# Fitting a nanobody to a DUF4177 protein

How do you cover a greasy loop without stranding the charges around it? This site, on a DUF4177 domain-containing protein from the PVC group of bacteria, combines a phenylalanine-rich loop, a strand with backbone hydrogen-bonding groups, and a helix bearing both charged and nonpolar side chains.

Target: MRLKWEYKTLKIPTDFGFFSGTDFDSDRLAELLNGQGSEGWELVSVFDIEKVKGGSKFVVAVMKRPSE

Starting nanobody: QVQLQESGGGLVQAGGSLRLSCAASGGISGLELLAWFRQAPGKAREFAAGIIWWNGRTDYEDSVKGRFTISRDNAKNTMYLQMNSLKPEDTAVYYCAAERVIVETPGSDPDDLFYWGKGTQVTVSS

This is the structural model for those sequences.
Amino acid sequence: MRLKWEYKTLKIPTDFGFFSGTDFDSDRLAELLNGQGSEGWELVSVFDIEKVKGGSKFVVAVMKRPSE
Amino acid sequence: QVQLQESGGGLVQAGGSLRLSCAASGGISGLELLAWFRQAPGKAREFAAGIIWWNGRTDYEDSVKGRFTISRDNAKNTMYLQMNSLKPEDTAVYYCAAERVIVETPGSDPDDLFYWGKGTQVTVSS
């Protein structure tokens, strides 16, 4: 038997690019991830994307689960 | 899709006050940030005030600090901007904007990270 994976991403905004010093809220992230986990999704990787112009920041969470 | 509807704009004398409202509806689960932007005639749209939806933390552009207050009513999915001590340079179209969490899977329709209202005019006469 060969395990197959399906993947998706969450794009989670951290501000509008104008909020400085916004602290990471671990409770909010856990809430979002737990919601995905209840549907079988496992976190693969988390990284930020920072736009130089405009200052917008996003956290990207890459998730996977068995496709069967 | 999130829909944003502004209200409360109008004409006011310098030194006066206005209260803007932005009602959010539609696919509002996952809202992270709501904000007010403004665009004065001949200028680019700029941030004025914002609120983190899930915890209520606020931030303001320097020129409005102490005069503008952003707040929320979670039960009504409505954000407010109380504008006091208005100046002629506050004259602008005020836009409500929102960001939300986006889930992207192969084959799903793209969703927007960022939503804009239609704007409401604020005019401050000297």
């Amino acid at each position: 038997m060969r395990l197959k994976w399906e993947y998706k991403t969450l794009k989670i905004p951290t501000d509008f690019g104008f909020f400085s010093g916004t602290d990471f809220d671990s409770d909010r992230l856990a809430e979002l991830l737990n919601g995905q986990g209840s549907e079988g999704w496992e976190l693969v990787s988390v990284f930020d994307i920072e736009k130089v112009k405009g200052g917008s920041k996003f956290v990207v969470a890459v998730m996977k689960r068995p496709s069967e | 899709q999130v829909q944003l509807q502004e209200s409360g704009g109008g004409l006011v004398q310098a030194g006066g006050s206005l209260r803007l409202s932005c009602a959010a509806s539609g696919g509002i689960s996952g809202l992270e940030l709501l904000a007010w932007f403004r665009q004065a005639p001949g200028k680019a749209r700029e941030f004025a005030a914002g609120i983190i939806w899930w915890n209520g933390r606020t931030d303001y552009e320097d020129s409005v600090k102490g005069r503008f207050t952003i707040s929320r009513d979670n039960a009504k999915n409505t954000m407010y901007l109380q504008m006091n001590s208005l100046k002629p340079e506050d004259t602008a179209v005020y836009y409500c904007a929102a960001e939300r969490v986006i889930v992207e899977t192969p084959g799903s329709d793209p969703d927007d990270l960022f939503y804009w209202g239609k704007g409401t005019q604020v005019t401050v006469s000297s």

All structures and binding outcomes here come from computation, and none has been measured. Numbering runs sequentially along each chain, without an antibody numbering scheme. Substitutions are always in the binder, and each mutant is built on and compared with the current lead, initially the starting nanobody.

## Around the phenylalanine loop

The first mutant is Ile51Asp, at a CDR2 residue that only grazes target Phe19. It is predicted to diminish binding, and no reliable pose emerges. So small a contact explains little, but the isoleucine may support the nanobody's fold in a way a charge cannot.

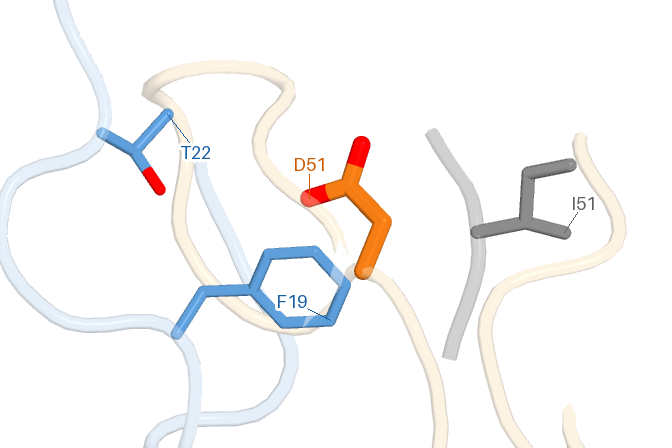
Ile51Asp, laid onto the earlier pose near target Phe19 and Thr22, with the old side chain gray, the new one orange and target residues blue. Here and below, any dashes link polar atoms that lie close in one sampled model; only those that persist from model to model count as bonds in the text.

In Glu32Leu + Arg57Lys, the CDR1 glutamate packs against target Pro13 and forms a salt bridge with target Arg28, while the CDR2 arginine brushes target Phe19 and Gly21. The pair is predicted to boost binding and becomes the current lead. Binder Leu32 now covers target Pro13 and Phe16, and Lys57 hydrogen-bonds to target Thr22 and the Ser20 backbone. Either gain could outweigh the lost salt bridge.

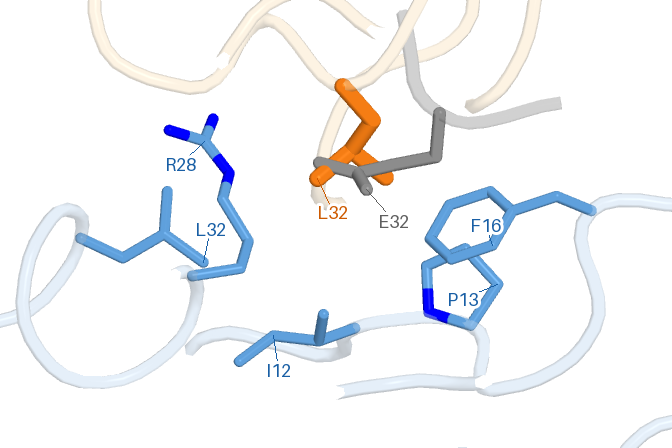
Glu32Leu among target Ile12, Pro13, Phe16, Arg28 and Leu32.

Leu31Phe + Leu32Ile + Gly50Trp + Glu99Arg alters a backbone hydrogen bond donor or acceptor for target Arg28, the leucine on target Pro13 and Phe16, a glycine near target Phe19, and a CDR3 glutamate against target Phe16. Predicted binding diminishes sharply, with no dependable pose. Crowding by tryptophan is one of several possible causes.

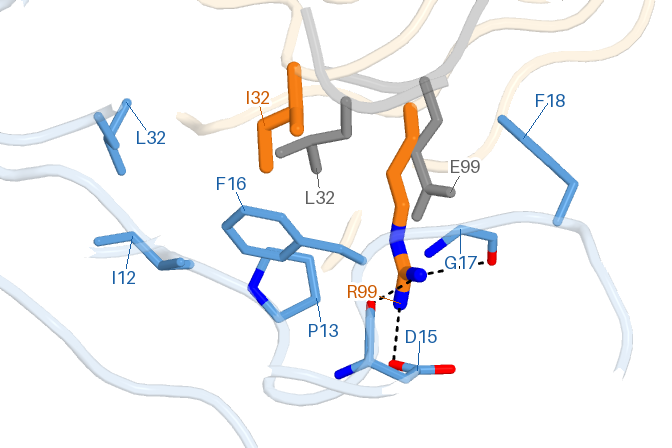
Glu99Arg and Leu32Ile near target Pro13, Asp15, Phe16 and Phe18.

## Along the strand and its flanks

Next comes Leu32Phe + Asp59Leu + Val101Leu + Ile102Asn. The old residues touch, respectively, target Pro13 and Phe16, Phe19, Ile12 and Leu32, and the Lys11 backbone. This mutant is expected to diminish binding and cannot be placed confidently. Larger side chains at 32 and 101 may overfill their spaces.

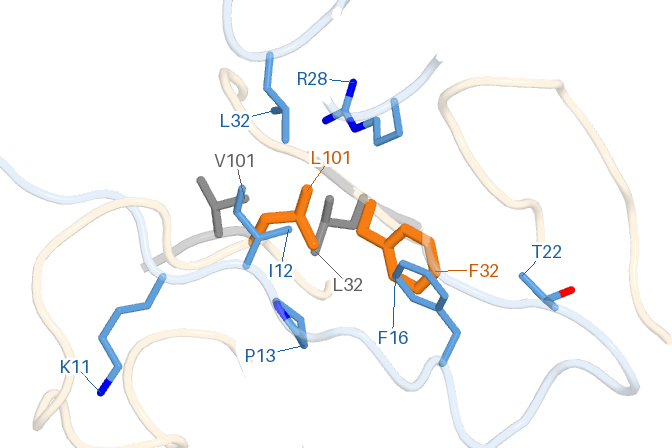
Leu32Phe and Val101Leu, laid onto the earlier pose near target Ile12, Pro13, Phe16 and Leu32.

Ser29Thr + Gly50Ala + Glu104Asn changes light contacts with the target's helix and Phe19, plus a glutamate that pairs backbones with target Thr9 and forms a salt bridge with target Lys11. The prediction is diminished binding, without a settled pose. Asparagine cannot keep that salt bridge, which may contribute.

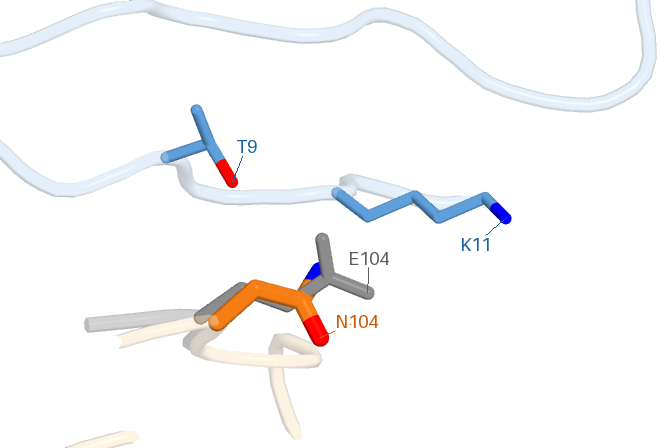
Glu104Asn beside target Thr9 and Lys11.

Leu32Ser + Ile52Thr + Val103Phe replaces residues resting on target Pro13 and Phe16, Phe19 and Thr22, and Leu10, respectively. Modelled binding diminishes greatly, and the pose is uncertain. Two greasy contacts turn polar while a third grows bulky, and any of these could hurt.

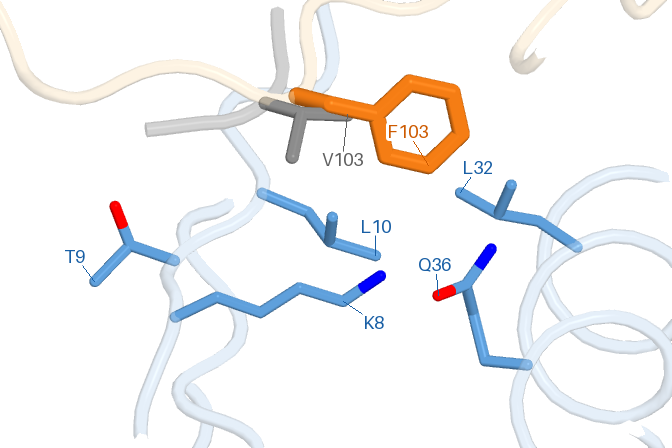
Val103Phe near target Lys8, Thr9, Leu10, Leu32 and Gln36.

## Between loop and helix

Glu99Arg alone reverses the charge of a residue lying against target Phe16. It is predicted to diminish binding, with no trustworthy pose. Target Asp15 is nearby, but a complementary charge appears insufficient in this setting.

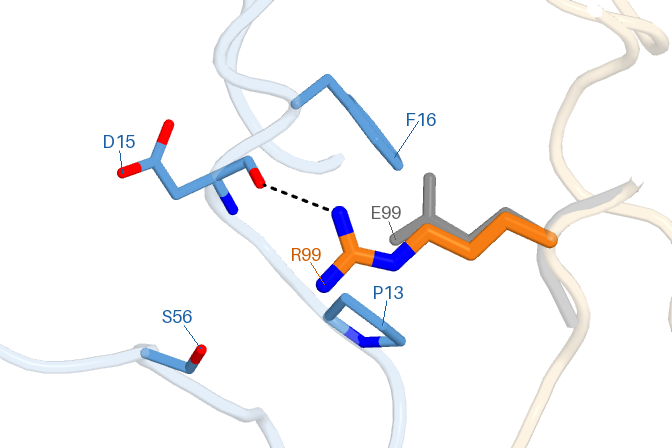
Glu99Arg near target Pro13, Asp15, Phe16 and Ser56.

Gly50Asp + Ile52Gln + Asn55Asp reworks CDR2, where Gly50 skims target Phe19, Ile52 packs against target Phe19 and Thr22, and Asn55 skims target Asp25. Computed binding diminishes, and no clear pose is found. Polar groups beside the ring, or an acid beside an acid, may be costly.

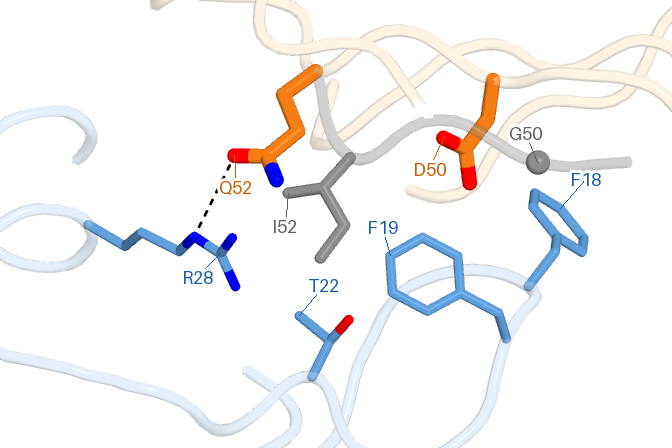
Ile52Gln and Gly50Asp near target Phe18, Phe19, Thr22 and Arg28.

In Gly30Leu + Leu33Ser + Trp54Ser + Thr105Gly, Leu33 lies on target Phe16 and Phe19, and Trp54 on target Phe16, Asp25 and Arg28. Gly30 and Thr105 only graze the helix and strand, respectively. The set is predicted to boost binding and takes over as the current lead. Ser54 keeps the contact with target Arg28, Ser33 and Glu99 meet target Phe18, and framework Phe47 gains target Phe19. The smaller side chains perhaps let the target's loop settle deeper, though none is tested alone.

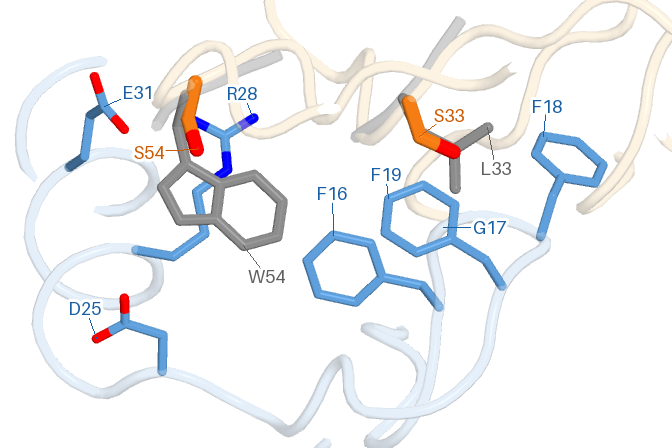
Trp54Ser and Leu33Ser near target Phe16, Phe18, Phe19, Asp25 and Arg28.

Ser33Val + Ala35Thr + Ser54Gln + Val101Tyr enlarges two residues on target Phe18, one on target Arg28, and the valine against target Leu10, Ile12 and Leu32. Binding is predicted to diminish severely, leaving no credible pose. These spaces may be too tight for the added bulk.

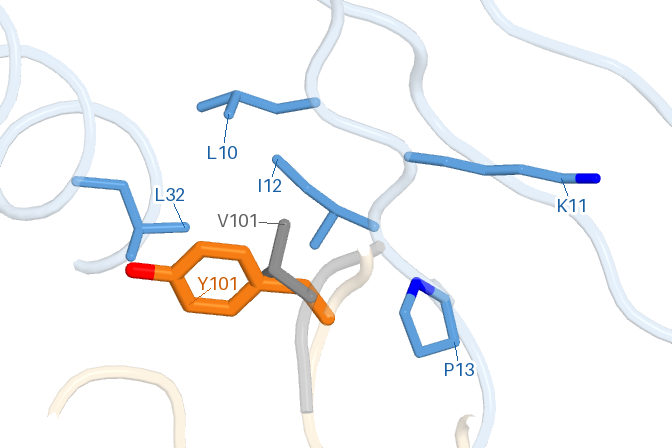
Val101Tyr among target Leu10, Lys11, Ile12, Pro13 and Leu32.

Now take Ile52Phe + Glu99Gln + Ile102Leu + Leu113Arg. The old residues contact, respectively, target Phe16, Phe19 and Thr22; Phe16, Gly17 and Phe18; Lys11 and Phe58; and Pro13. The model predicts diminished binding. Phe52 moves to target Asp23, Phe24 and Asp25, Gln99 shifts to target Pro13, and Arg113 finds no stable partner. Leu102 keeps its backbone bond to target Lys11, so the loss probably reflects a poorer grip on the loop.

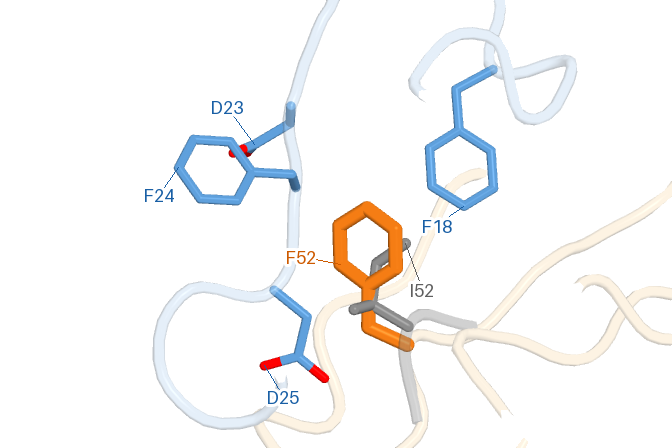
Ile52Phe near target Phe18, Asp23, Phe24 and Asp25, with the old binder laid onto the new pose.

Ser29Asp changes a CDR1 residue in faint contact with target Arg28 and Leu32. It is predicted to boost binding and becomes the current lead. The contacts stay faint and do not explain the gain, although longer-range attraction to target Arg28 is plausible.

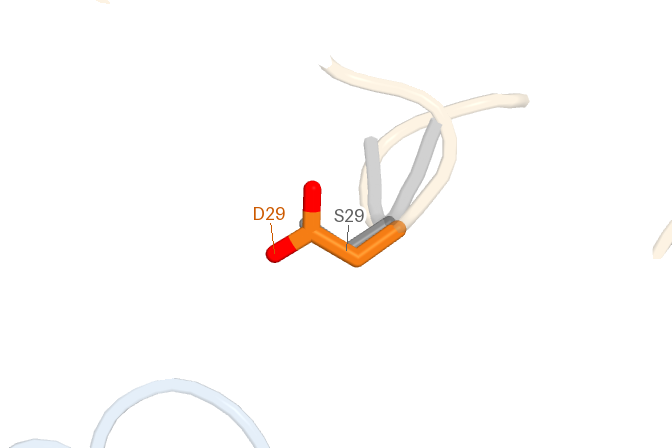
Ser29Asp, with no target residue close enough to be drawn.

## Where CDR1 and CDR3 meet the loop

Glu99Arg is tried on this lead, where the glutamate packs against target Phe16 and Phe18 and hydrogen-bonds to the Gly17 backbone. Predicted binding diminishes steeply. The arginine touches target Pro13 and Phe18 and bonds to the backbone of target Asp15, without a salt bridge. Its charge may be poorly compensated, despite new hydrogen bonds from binder Ser33 and Ser54.

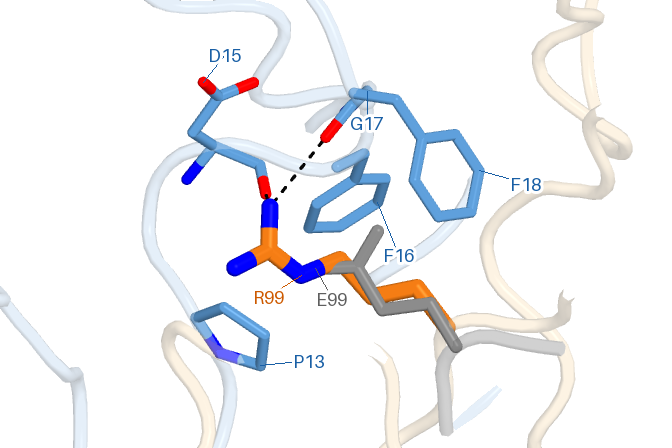
Glu99Arg beside target Pro13, Asp15, Phe16, Gly17 and Phe18.

Leu32Ala + Ser33Arg + Ile102Leu + Pro106Lys replaces residues touching, respectively, target Pro13 and Phe16, Gly17 and Phe18, Lys11, and (lightly) Tyr7. Binding is expected to diminish greatly, and no convincing pose remains. Alanine offers less packing, and arginine may crowd the target's loop.

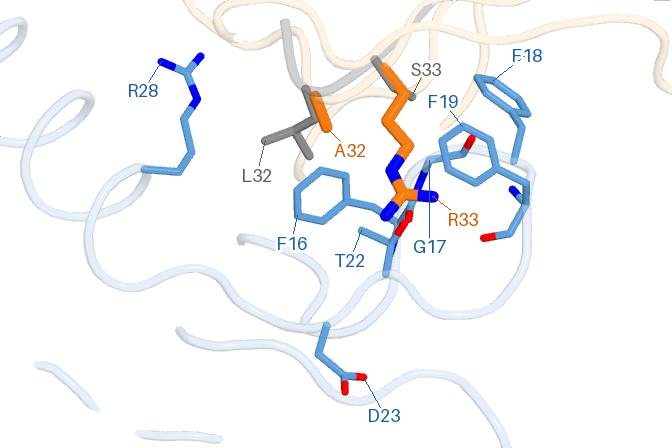
Ser33Arg and Leu32Ala, laid onto the earlier pose near target Phe16, Gly17, Phe18 and Phe19.

Leu32Phe + Ser33Gly + Ser54Asp + Leu113Ser changes both leucines on target Pro13, along with the serines on target Phe18 and Arg28. The calculation gives strongly diminished binding and an unresolved pose. Disturbed packing around the proline is a possible cause.

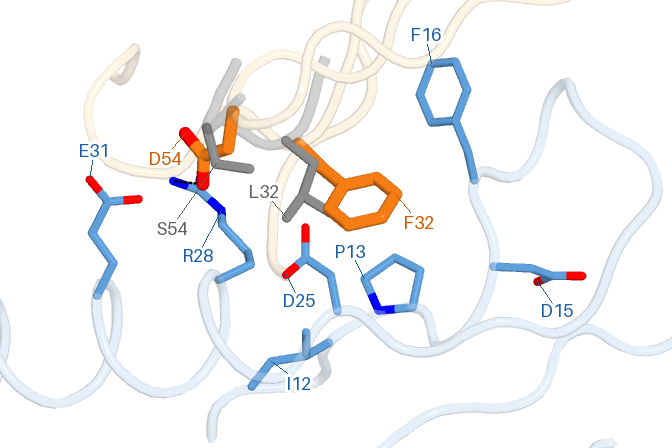
Leu32Phe and Ser54Asp near target Pro13, Phe16, Asp25 and Arg28.

Glu99Arg + Ser108Met + Phe114Glu combines three CDR3 substitutions. Glu99 contacts target Phe16, Gly17 and Phe18, Ser108 has no regular partner, and Phe114 lies against target Phe18. Together they are predicted to boost binding, making this the current lead. Arg99 now forms a salt bridge with target Asp15 and bonds to the Gly17 backbone, Met108 reaches target Lys8, and Glu114 still touches target Phe18. Since Glu99Arg alone fares poorly on the same lead, one or both companions must matter. Glu114 might balance and orient the arginine.

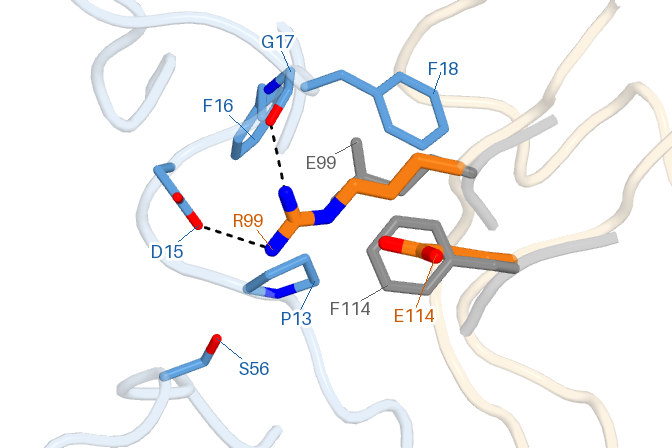
Glu99Arg and Phe114Glu near target Asp15, Phe16, Gly17 and Phe18.

Arg99Gln removes the charge that pairs with target Asp15. It is predicted to diminish binding. Glutamine keeps the contacts with target Gly17 and Phe18, but the salt bridge goes, as does binder Ser33's bond to the target Phe16 backbone. In these surroundings the arginine appears to be useful.

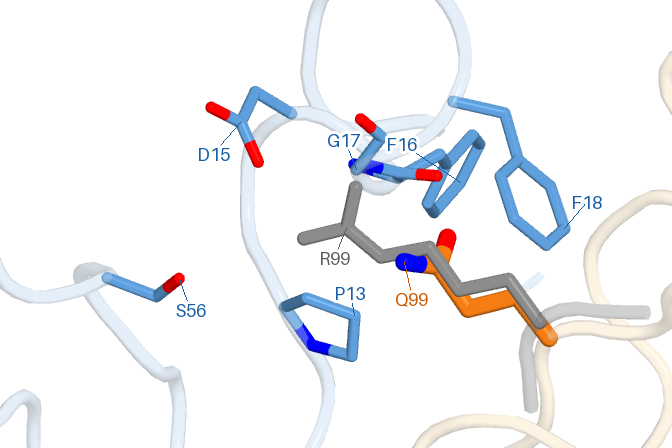
Arg99Gln near target Asp15, Phe16, Gly17 and Phe18.

## What this target wants

The best design carries Ser29Asp + Gly30Leu + Glu32Leu + Leu33Ser + Trp54Ser + Arg57Lys + Glu99Arg + Thr105Gly + Ser108Met + Phe114Glu. It is predicted to bind far better than the start, with a confidently modelled interface.

Final sequence: QVQLQESGGGLVQAGGSLRLSCAASGGIDLLLSLAWFRQAPGKAREFAAGIIWSNGKTDYEDSVKGRFTISRDNAKNTMYLQMNSLKPEDTAVYYCAARRVIVEGPGMDPDDLEYWGKGTQVTVSS

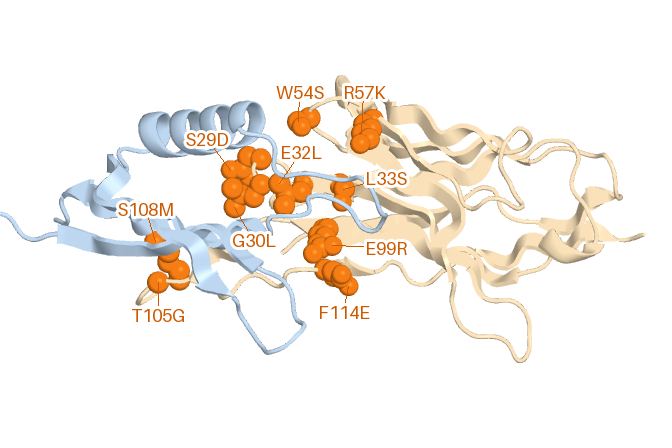
The final complex, with the target pale blue, the binder pale orange and the side chains that differ from the start as orange spheres.

The predictions favor a roomy, largely nonpolar cradle for target Phe16, Phe18 and Phe19, built from binder Leu32, Ala35, Phe37, Phe47, Ile52 and Ala97, with small serines at 33 and 54. They favor leucines at 32 and 113 on target Pro13, and a compact Val101 against target Leu10, Ile12 and Leu32. Binder Ile102 and Glu104 pair backbones with the target's strand, and Glu104 adds a salt bridge to target Lys11.

Aspartate is favored at binder position 29, while arginine at 99 is favored only in the design that also has Met108 and Glu114. The predictions argue against aspartate at 51 and, less certainly because the substitutions came in groups, against bulk at 33, 50 or 101 and polar replacements at 32, 52 or 113.